Mutating a nanobody against a RelE/StbE family toxin

The target was an mRNA interferase toxin of the RelE/StbE family, part of a type II toxin-antitoxin system from Rhodobacterales. The site on it took in a strand near the start of the chain, the loop leading into that strand, and a helical surface with both hydrophobic and charged side chains.

The target sequence, which may be one domain of the protein: MTELYSIRFKSSVKKDLRSIPKQDVLRILNALEHLAQDPRPINSKPLTGRDGWRIRVGQYRAIYTINEQEIIIEVVKIGHRKNVYG

The starting binder, a 113-residue nanobody: EVQLVESGGGVVQPGGSLRLSCVASRIISSNSTMAWYRQTPGNQRDWLATIFILDLTGYADSVKGRFTVSRDNAKNTVYLQMNSLRPEDTALYYCRDQTHGYWGQGTLVTVSS

Modelled complex:
Amino acid sequence: MTELYSIRFKSSVKKDLRSIPKQDVLRILNALEHLAQDPRPINSKPLTGRDGWRIRVGQYRAIYTINEQEIIIEVVKIGHRKNVYG
Amino acid sequence: EVQLVESGGGVVQPGGSLRLSCVASRIISSNSTMAWYRQTPGNQRDWLATIFILDLTGYADSVKGRFTVSRDNAKNTVYLQMNSLRPEDTALYYCRDQTHGYWGQGTLVTVSS
Repeated sequence: MTELYSIRFKSSVKKDLRSIPKQDVLRILNALEHLAQDPRPINSKPLTGRDGWRIRVGQYRAIYTINEQEIIIEVVKIGHRKNVYG
Repeated sequence: EVQLVESGGGVVQPGGSLRLSCVASRIISSNSTMAWYRQTPGNQRDWLATIFILDLTGYADSVKGRFTVSRDNAKNTVYLQMNSLRPEDTALYYCRDQTHGYWGQGTLVTVSS
């Protein structure tokens, strides 16, 4: 039986989501839901030079970490591709 | 540690409606992400709907427009309103606390004449 990851959101992500149009927020959150079953989907890549991963959803990116020991994904930042890596 | 208890399942005719409830036994946070899944014998659990932080919602294509997830944080309860039910909606329905990984035991929905 495949274990499902828990998905947690860093508190600052609420602010990130408020700056994004609702239709795009819904697409992003739906993509994040699938991380529970597959923490490294084809539209994800590890970050260069630091811990974490990013998943691409249109013009937006979500930055997350994977804790394989605790089976936890934490979403740490969401934003437009031009701004999210800052 | 936290128990999730689903209820509201039953037998309903095609085209009918049911509302499922998922009650948490402890205050686990009004910010928890909660989801509904369903399972038929011999198959994996299929994701149906999730209610996220800020009460934003997402749905699988198979149920979009027919099912609605909502919550009442004062009651520690998440709901799944199911409309326009079809025989293929027959399944055991589970709620899950996506934030902490807890599952309920499920409630059976049968759609049949």

All structures and binding effects described here were predicted by computer, and none was measured in a laboratory. Residues are numbered sequentially along each chain, without an antibody numbering scheme.

On the target, L4 and Y5 lay in the loop, S6 through F9 in the strand, and K14, L17, R18, L29, N30 and E33 in helices. The nanobody met them with its three binding loops, CDR1 to CDR3, and a few framework residues. A script chose each mutation and applied it to the running best, which at first was the starting binder.

The first mutant was I53P, in CDR2, where the isoleucine had rested against the target's F9, K14 and L17. Carrying I53P, the binder was predicted to bind worse than the running best. No reliable bound structure emerged. Proline probably covered less of this largely hydrophobic patch, and its rigid ring may also have bent the loop.

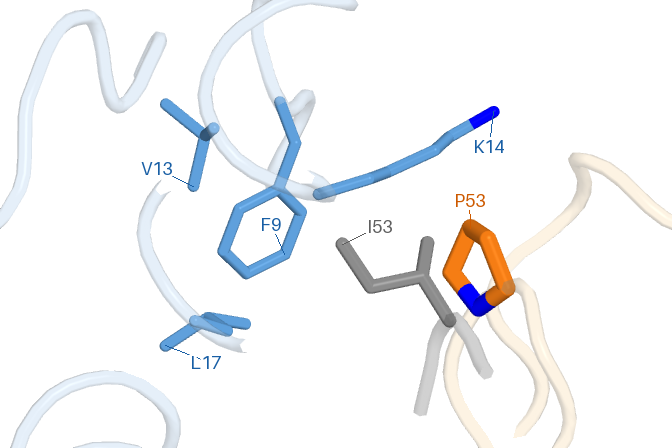
Binder mutation I53P, with the old side chain in gray, the new one in orange, and the target's F9, V13, K14 and L17 in blue. Here and below, any dashes link polar atoms that lie close in one sampled model; only those that persist from model to model count as bonds in the text.

G101P changed a CDR3 glycine whose backbone formed a hydrogen bond with the target's S6. This variant's computed affinity sank far below that of the running best. The mutant could not be placed on the target with confidence. Proline has no backbone NH and allows few backbone angles, so it plausibly disturbed the loop shape needed to reach S6.

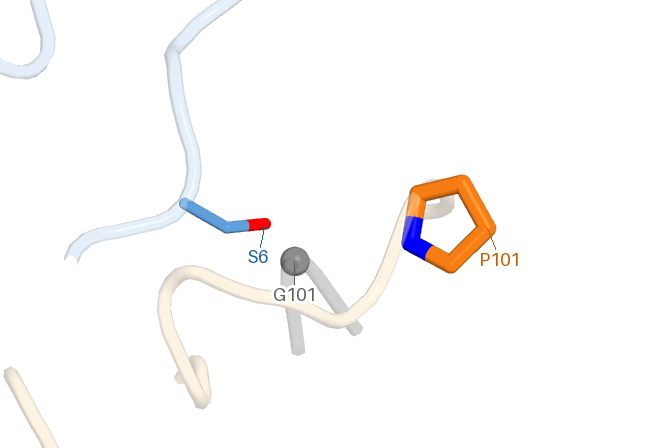
G101P laid onto the earlier design's pose, beside the target's S6.

In CDR1, N31T replaced an asparagine that hydrogen-bonded to the target's K14. Taken alone, N31T was expected to leave the nanobody binding less tightly than the running best. Its contacts were uncertain. Threonine can form hydrogen bonds too, but its shorter, branched side chain may have been poorly placed to reach the lysine.

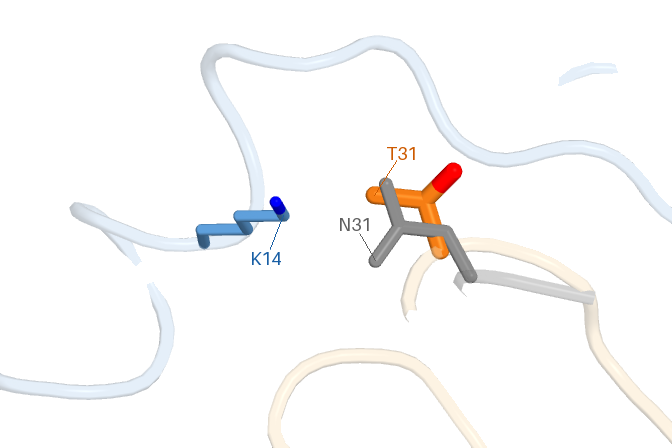
N31T next to the target's K14.

R96G removed a CDR3 arginine that lay against the target's L4 and hydrogen-bonded to the backbone of L4 and Y5. In this variant, the modelled hold on the target was weaker than in the running best. There was no trustworthy pose to inspect, but glycine has no side chain to make those contacts, and their loss was the likely cause.

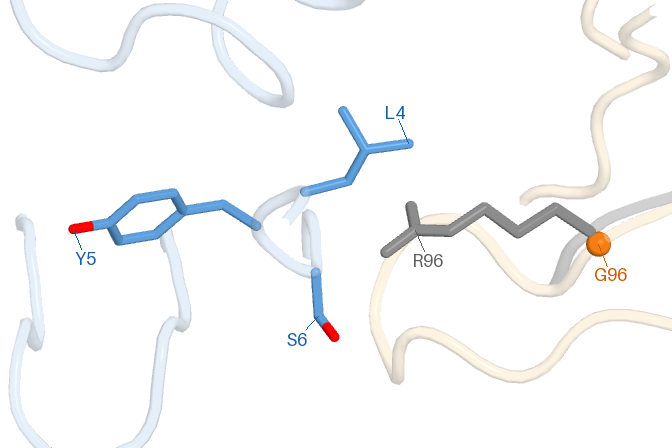
R96G laid onto the earlier design's pose, with the target's L4, Y5 and S6.

G101I put isoleucine in place of the CDR3 glycine that bonded through its backbone to the target's S6. With G101I, the binder was predicted to bind far worse than the running best. Its position on the target was unresolved. Since proline and isoleucine both fared badly, this spot probably depended on glycine's small size or backbone freedom.

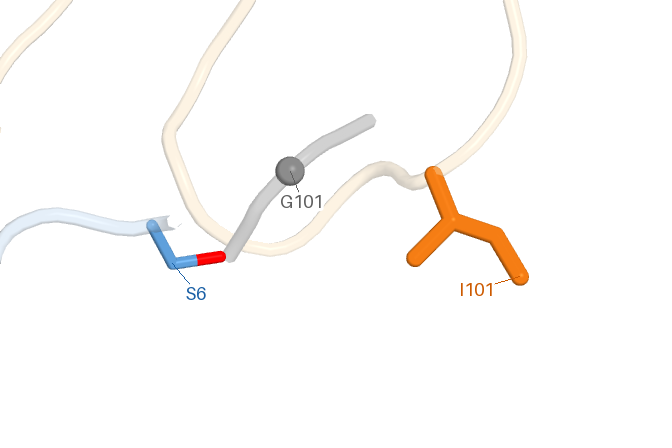
G101I superimposed on the earlier design's pose, near the target's S6.

T33N altered a CDR1 threonine that only grazed the target's F9. The variant's expected affinity stayed about level with the running best, and the mutation was not kept. The asparagine settled against F9, while the binder's Y37 lost its hydrogen bond to the target's E33. The gain and the loss may have cancelled.

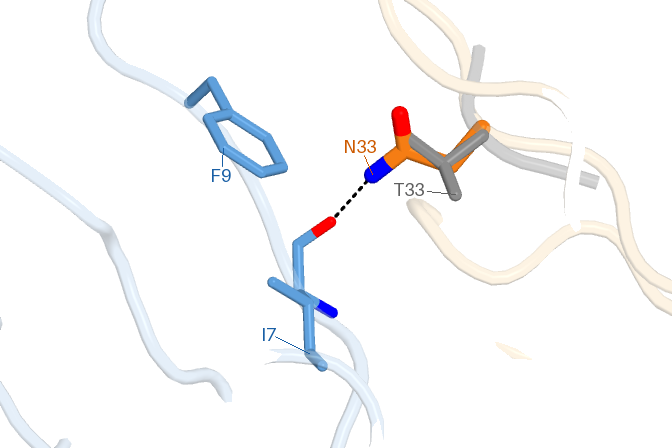
The binder's T33N with the target's I7 and F9.

Q98Y replaced a CDR3 glutamine with two roles: a backbone-to-backbone hydrogen bond with the target's I7, and a hydrogen bond to its E33. On its own, Q98Y was predicted to make binding far less tight than in the running best. No dependable structure of the complex came out. A stiff aromatic ring may not have fitted where the slender glutamine linked strand and helix.

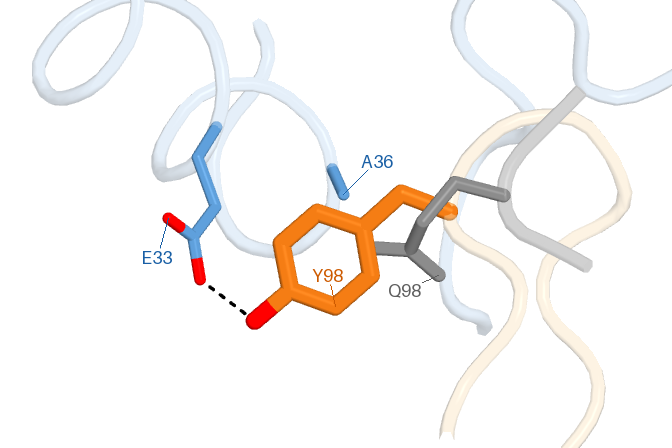
Q98Y with the target's E33 and A36.

R96K kept the positive charge of the CDR3 arginine that held the target's L4 and the backbone of L4 and Y5. In the R96K variant, the computed association was weaker than in the running best. The new contacts could not be read reliably. Charge alone seemed insufficient, perhaps because arginine's flat, forked end can donate hydrogen bonds across neighboring backbone groups in a way lysine cannot.

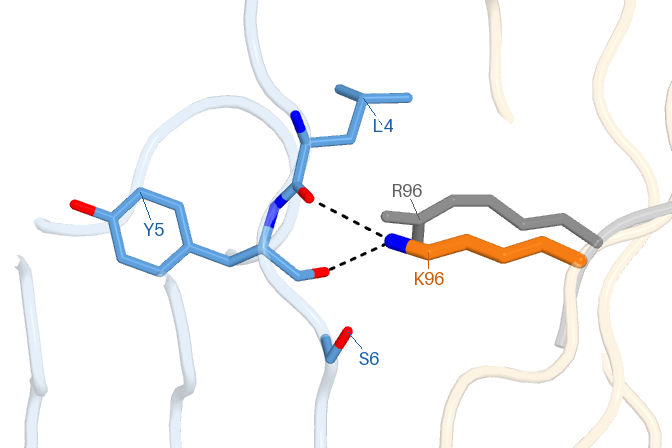
R96K beside the target's L4, Y5 and S6.

S32D added a negative charge to CDR1, at a serine that had no consistent contact with the target. Carrying S32D, the binder was predicted to bind better than the running best, and it took over that role. The aspartate made no lasting contact either, so the contacts did not explain the gain. Longer-range attraction to the target's basic residues was one possibility.

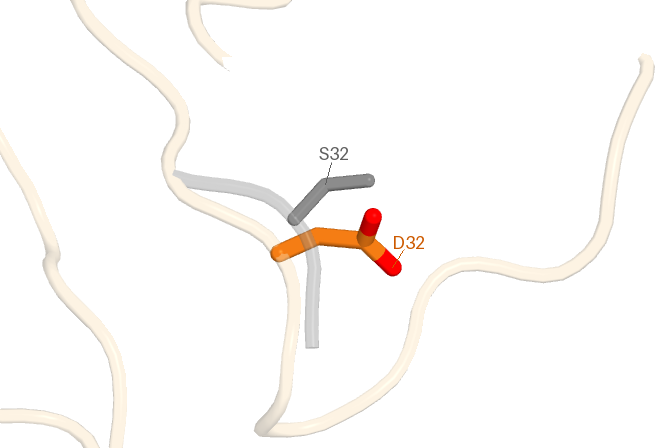
S32D, with no target residue close enough to be drawn.

N31D, made on top of S32D, changed the CDR1 asparagine that hydrogen-bonded to the target's K14. The variant's modelled affinity rose above the running best, so N31D was carried forward as well. The hydrogen bond became a salt bridge. Aspartate keeps asparagine's reach, which threonine had not, and its charge probably strengthened the pairing with the lysine.

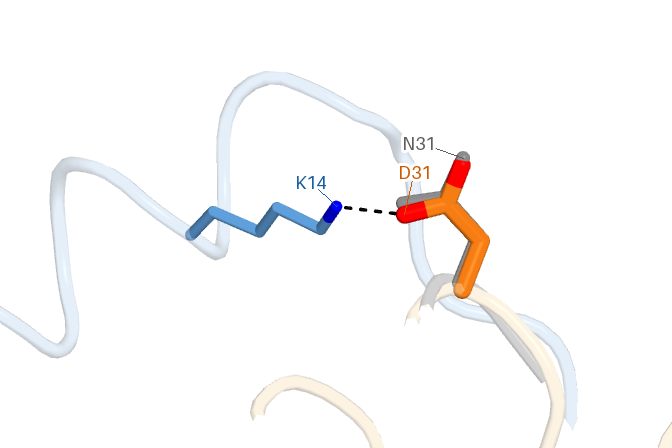
N31D and the target's K14.

R96Y introduced a ring at the CDR3 arginine that touched the target's L4 and bonded to the backbone of L4 and Y5. This one change was expected to make the nanobody bind far less tightly than the running best. Tyrosine still leaned on L4, but the hydrogen bonds were gone, and the binder's T50 no longer packed against the target's E33. Together with the glycine and lysine mutants, this suggested that arginine's particular hydrogen bonds mattered most.

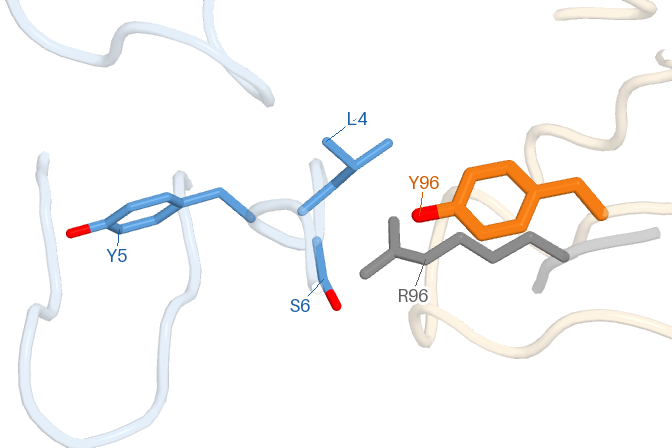
R96Y with the target's L4, Y5 and S6.

Q98R placed a positive charge at the CDR3 glutamine that bonded to the target's I7 backbone and E33. In the Q98R variant, predicted binding was far weaker than in the running best. The arginine itself looked well connected: it kept the I7 bond, lay against I7, formed a salt bridge with E33 and reached the backbone of the target's Y5. However, the binder's R96 lost its hydrogen bond to Y5, and its W47 lost one to E33. Like tyrosine, arginine may have been too large, gaining contacts at its neighbors' expense.

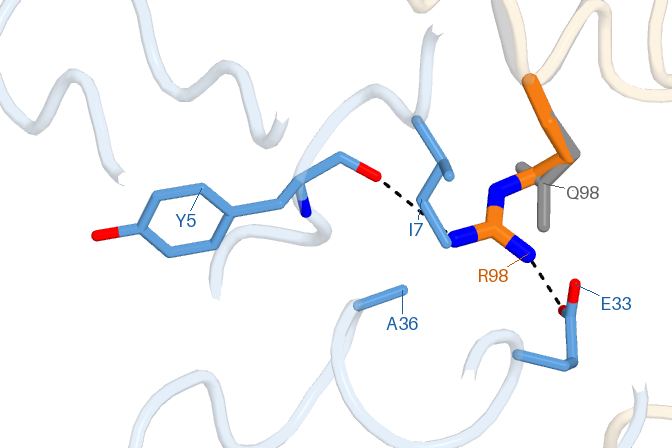
Q98R among the target's Y5, I7, E33 and A36.

L54A shortened a CDR2 leucine that, in the running best, sat against the target's K14 and L17. With L54A, the binder was computed to bind worse than the running best. Alanine kept no regular contact with the target, probably because a methyl group could not span the gap.

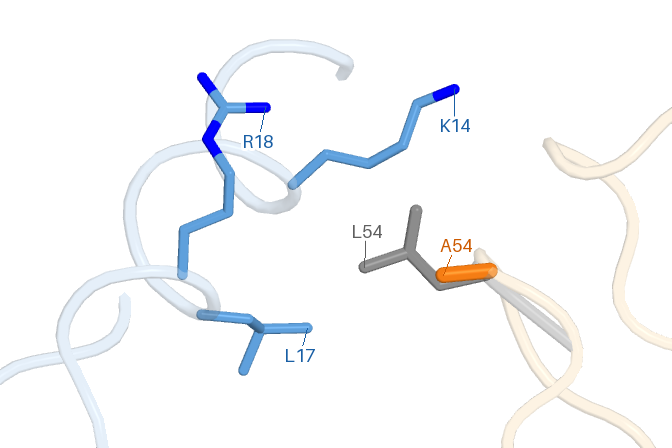
L54A near the target's K14, L17 and R18.

L54Y enlarged the same leucine, which touched the target's K14 and L17. This variant's predicted affinity fell far below the running best. Tyrosine kept only the K14 contact, and the binder's I53 came away from the target's F9. With both a smaller and a larger residue doing worse, the position seemed to suit a medium-sized aliphatic side chain.

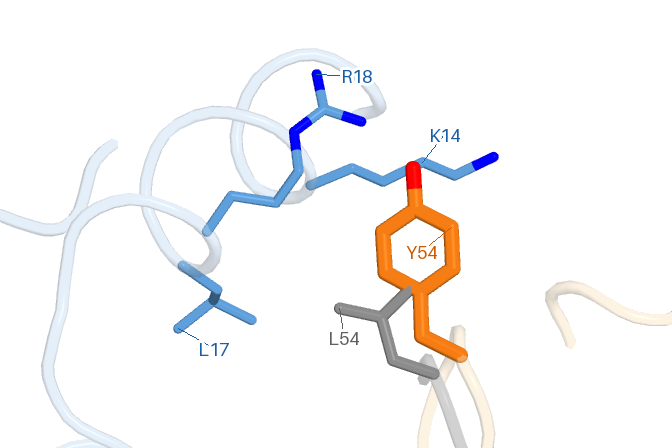
L54Y alongside the target's K14, L17 and R18.

G58I gave a side chain to a CDR2 glycine that had no persistent contact with the target. As a single addition, G58I was predicted to make binding far tighter than in the running best, and it was kept. The isoleucine nestled against the target's L29, N30 and E33, and the binder's I53 gained contact with the target's K14. Meanwhile E33 lost a hydrogen bond from the binder's W47 and packing from its T50 and F52. Filling unused space against the helix with a hydrophobic group apparently outweighed those losses.

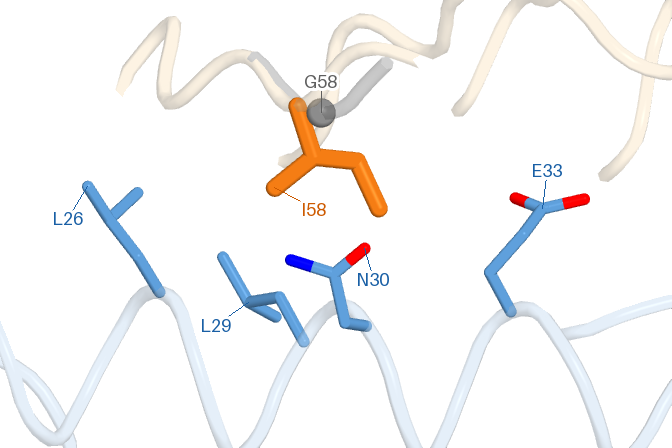
G58I with the target's L26, L29, N30 and E33.

S30D put another acid in CDR1, at a serine that just brushed the target's K14. In the S30D variant, modelled binding was about as strong as in the running best, which stayed unchanged. The aspartate formed a salt bridge with K14. That lysine already had the binder's D31 as a partner, so a second may have added little.

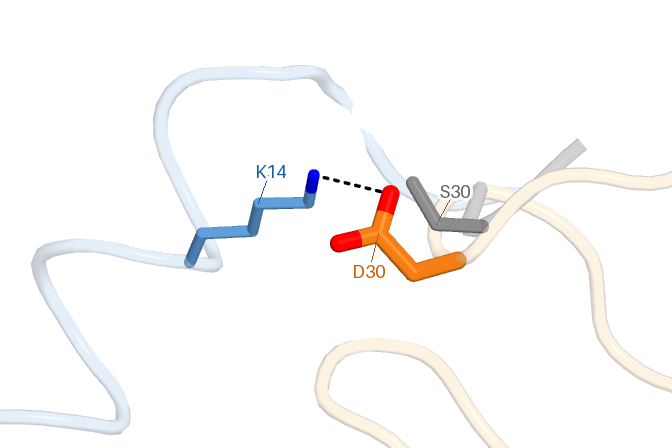
The binder's S30D beside the target's K14.

H100L swapped out a CDR3 histidine in faint contact with the target's S6 and R8. Carrying H100L, the binder was expected to bind much like the running best, and the histidine was retained. Leucine skimmed the same residues just as lightly, suggesting that this side chain contributed little to the interface.

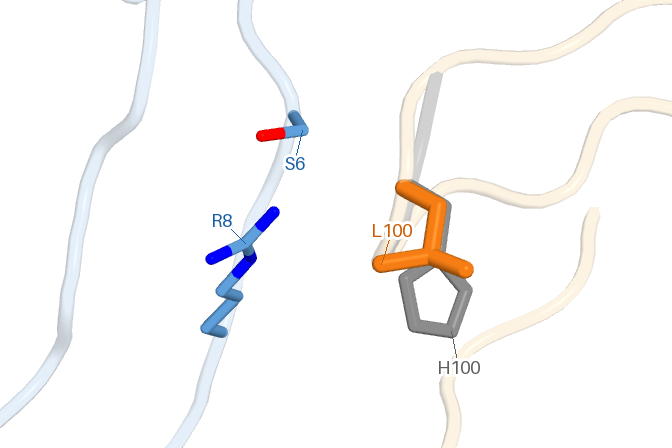
H100L near the target's S6 and R8.

T50N changed a CDR2 threonine that hydrogen-bonded to the target's E33. The variant's computed affinity dropped below the running best. Asparagine kept the hydrogen bond, but the binder's I58 lost its contact with E33. The longer side chain may have preserved its own bond only by disturbing the packing beside it.

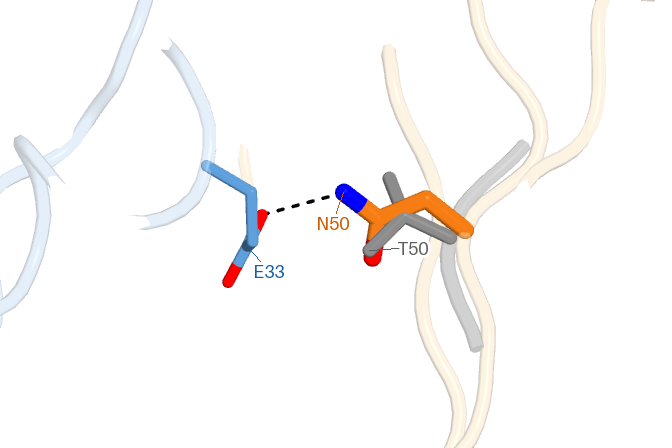
T50N with the target's E33.

The best design overall was N31D+S32D+G58I, which had a confidently modelled interface and was predicted to bind far better than the starting nanobody.

Its sequence: EVQLVESGGGVVQPGGSLRLSCVASRIISSDDTMAWYRQTPGNQRDWLATIFILDLTIYADSVKGRFTVSRDNAKNTVYLQMNSLRPEDTALYYCRDQTHGYWGQGTLVTVSS

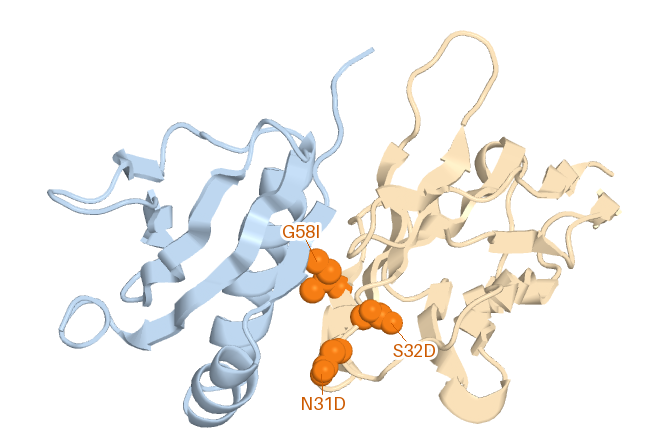
The whole final complex, with the target in pale blue, the binder in pale orange, and the side chains of N31D+S32D+G58I as orange spheres.

Along the target's loop and strand, the predictions favored leaving the binder's CDR3 anchors intact: arginine at 96 for the backbone of L4 and Y5, glutamine at 98 for I7 and E33, and glycine at 101 for S6. On the helices, they favored well-sized hydrophobic side chains from CDR2, with isoleucine at 53 against the target's K14, L17 and nearby F9, leucine at 54, and isoleucine at 58 against L29, N30 and E33. They also preferred threonine at binder position 50 for E33, aspartate at 31 for K14 and, for less clear reasons, aspartate at 32. The binder's Y37, W47, F52, L56, T99 and W103 made contacts too, but were never varied.

The predictions argued against proline at binder positions 53 and 101, extra bulk at 54, 98 or 101, trimming 54 to alanine, and even conservative swaps such as R96K, N31T and T50N. An added salt bridge was no guarantee of a gain. The largest predicted improvement came from giving a hydrophobic side chain to an unused position facing the target's helix.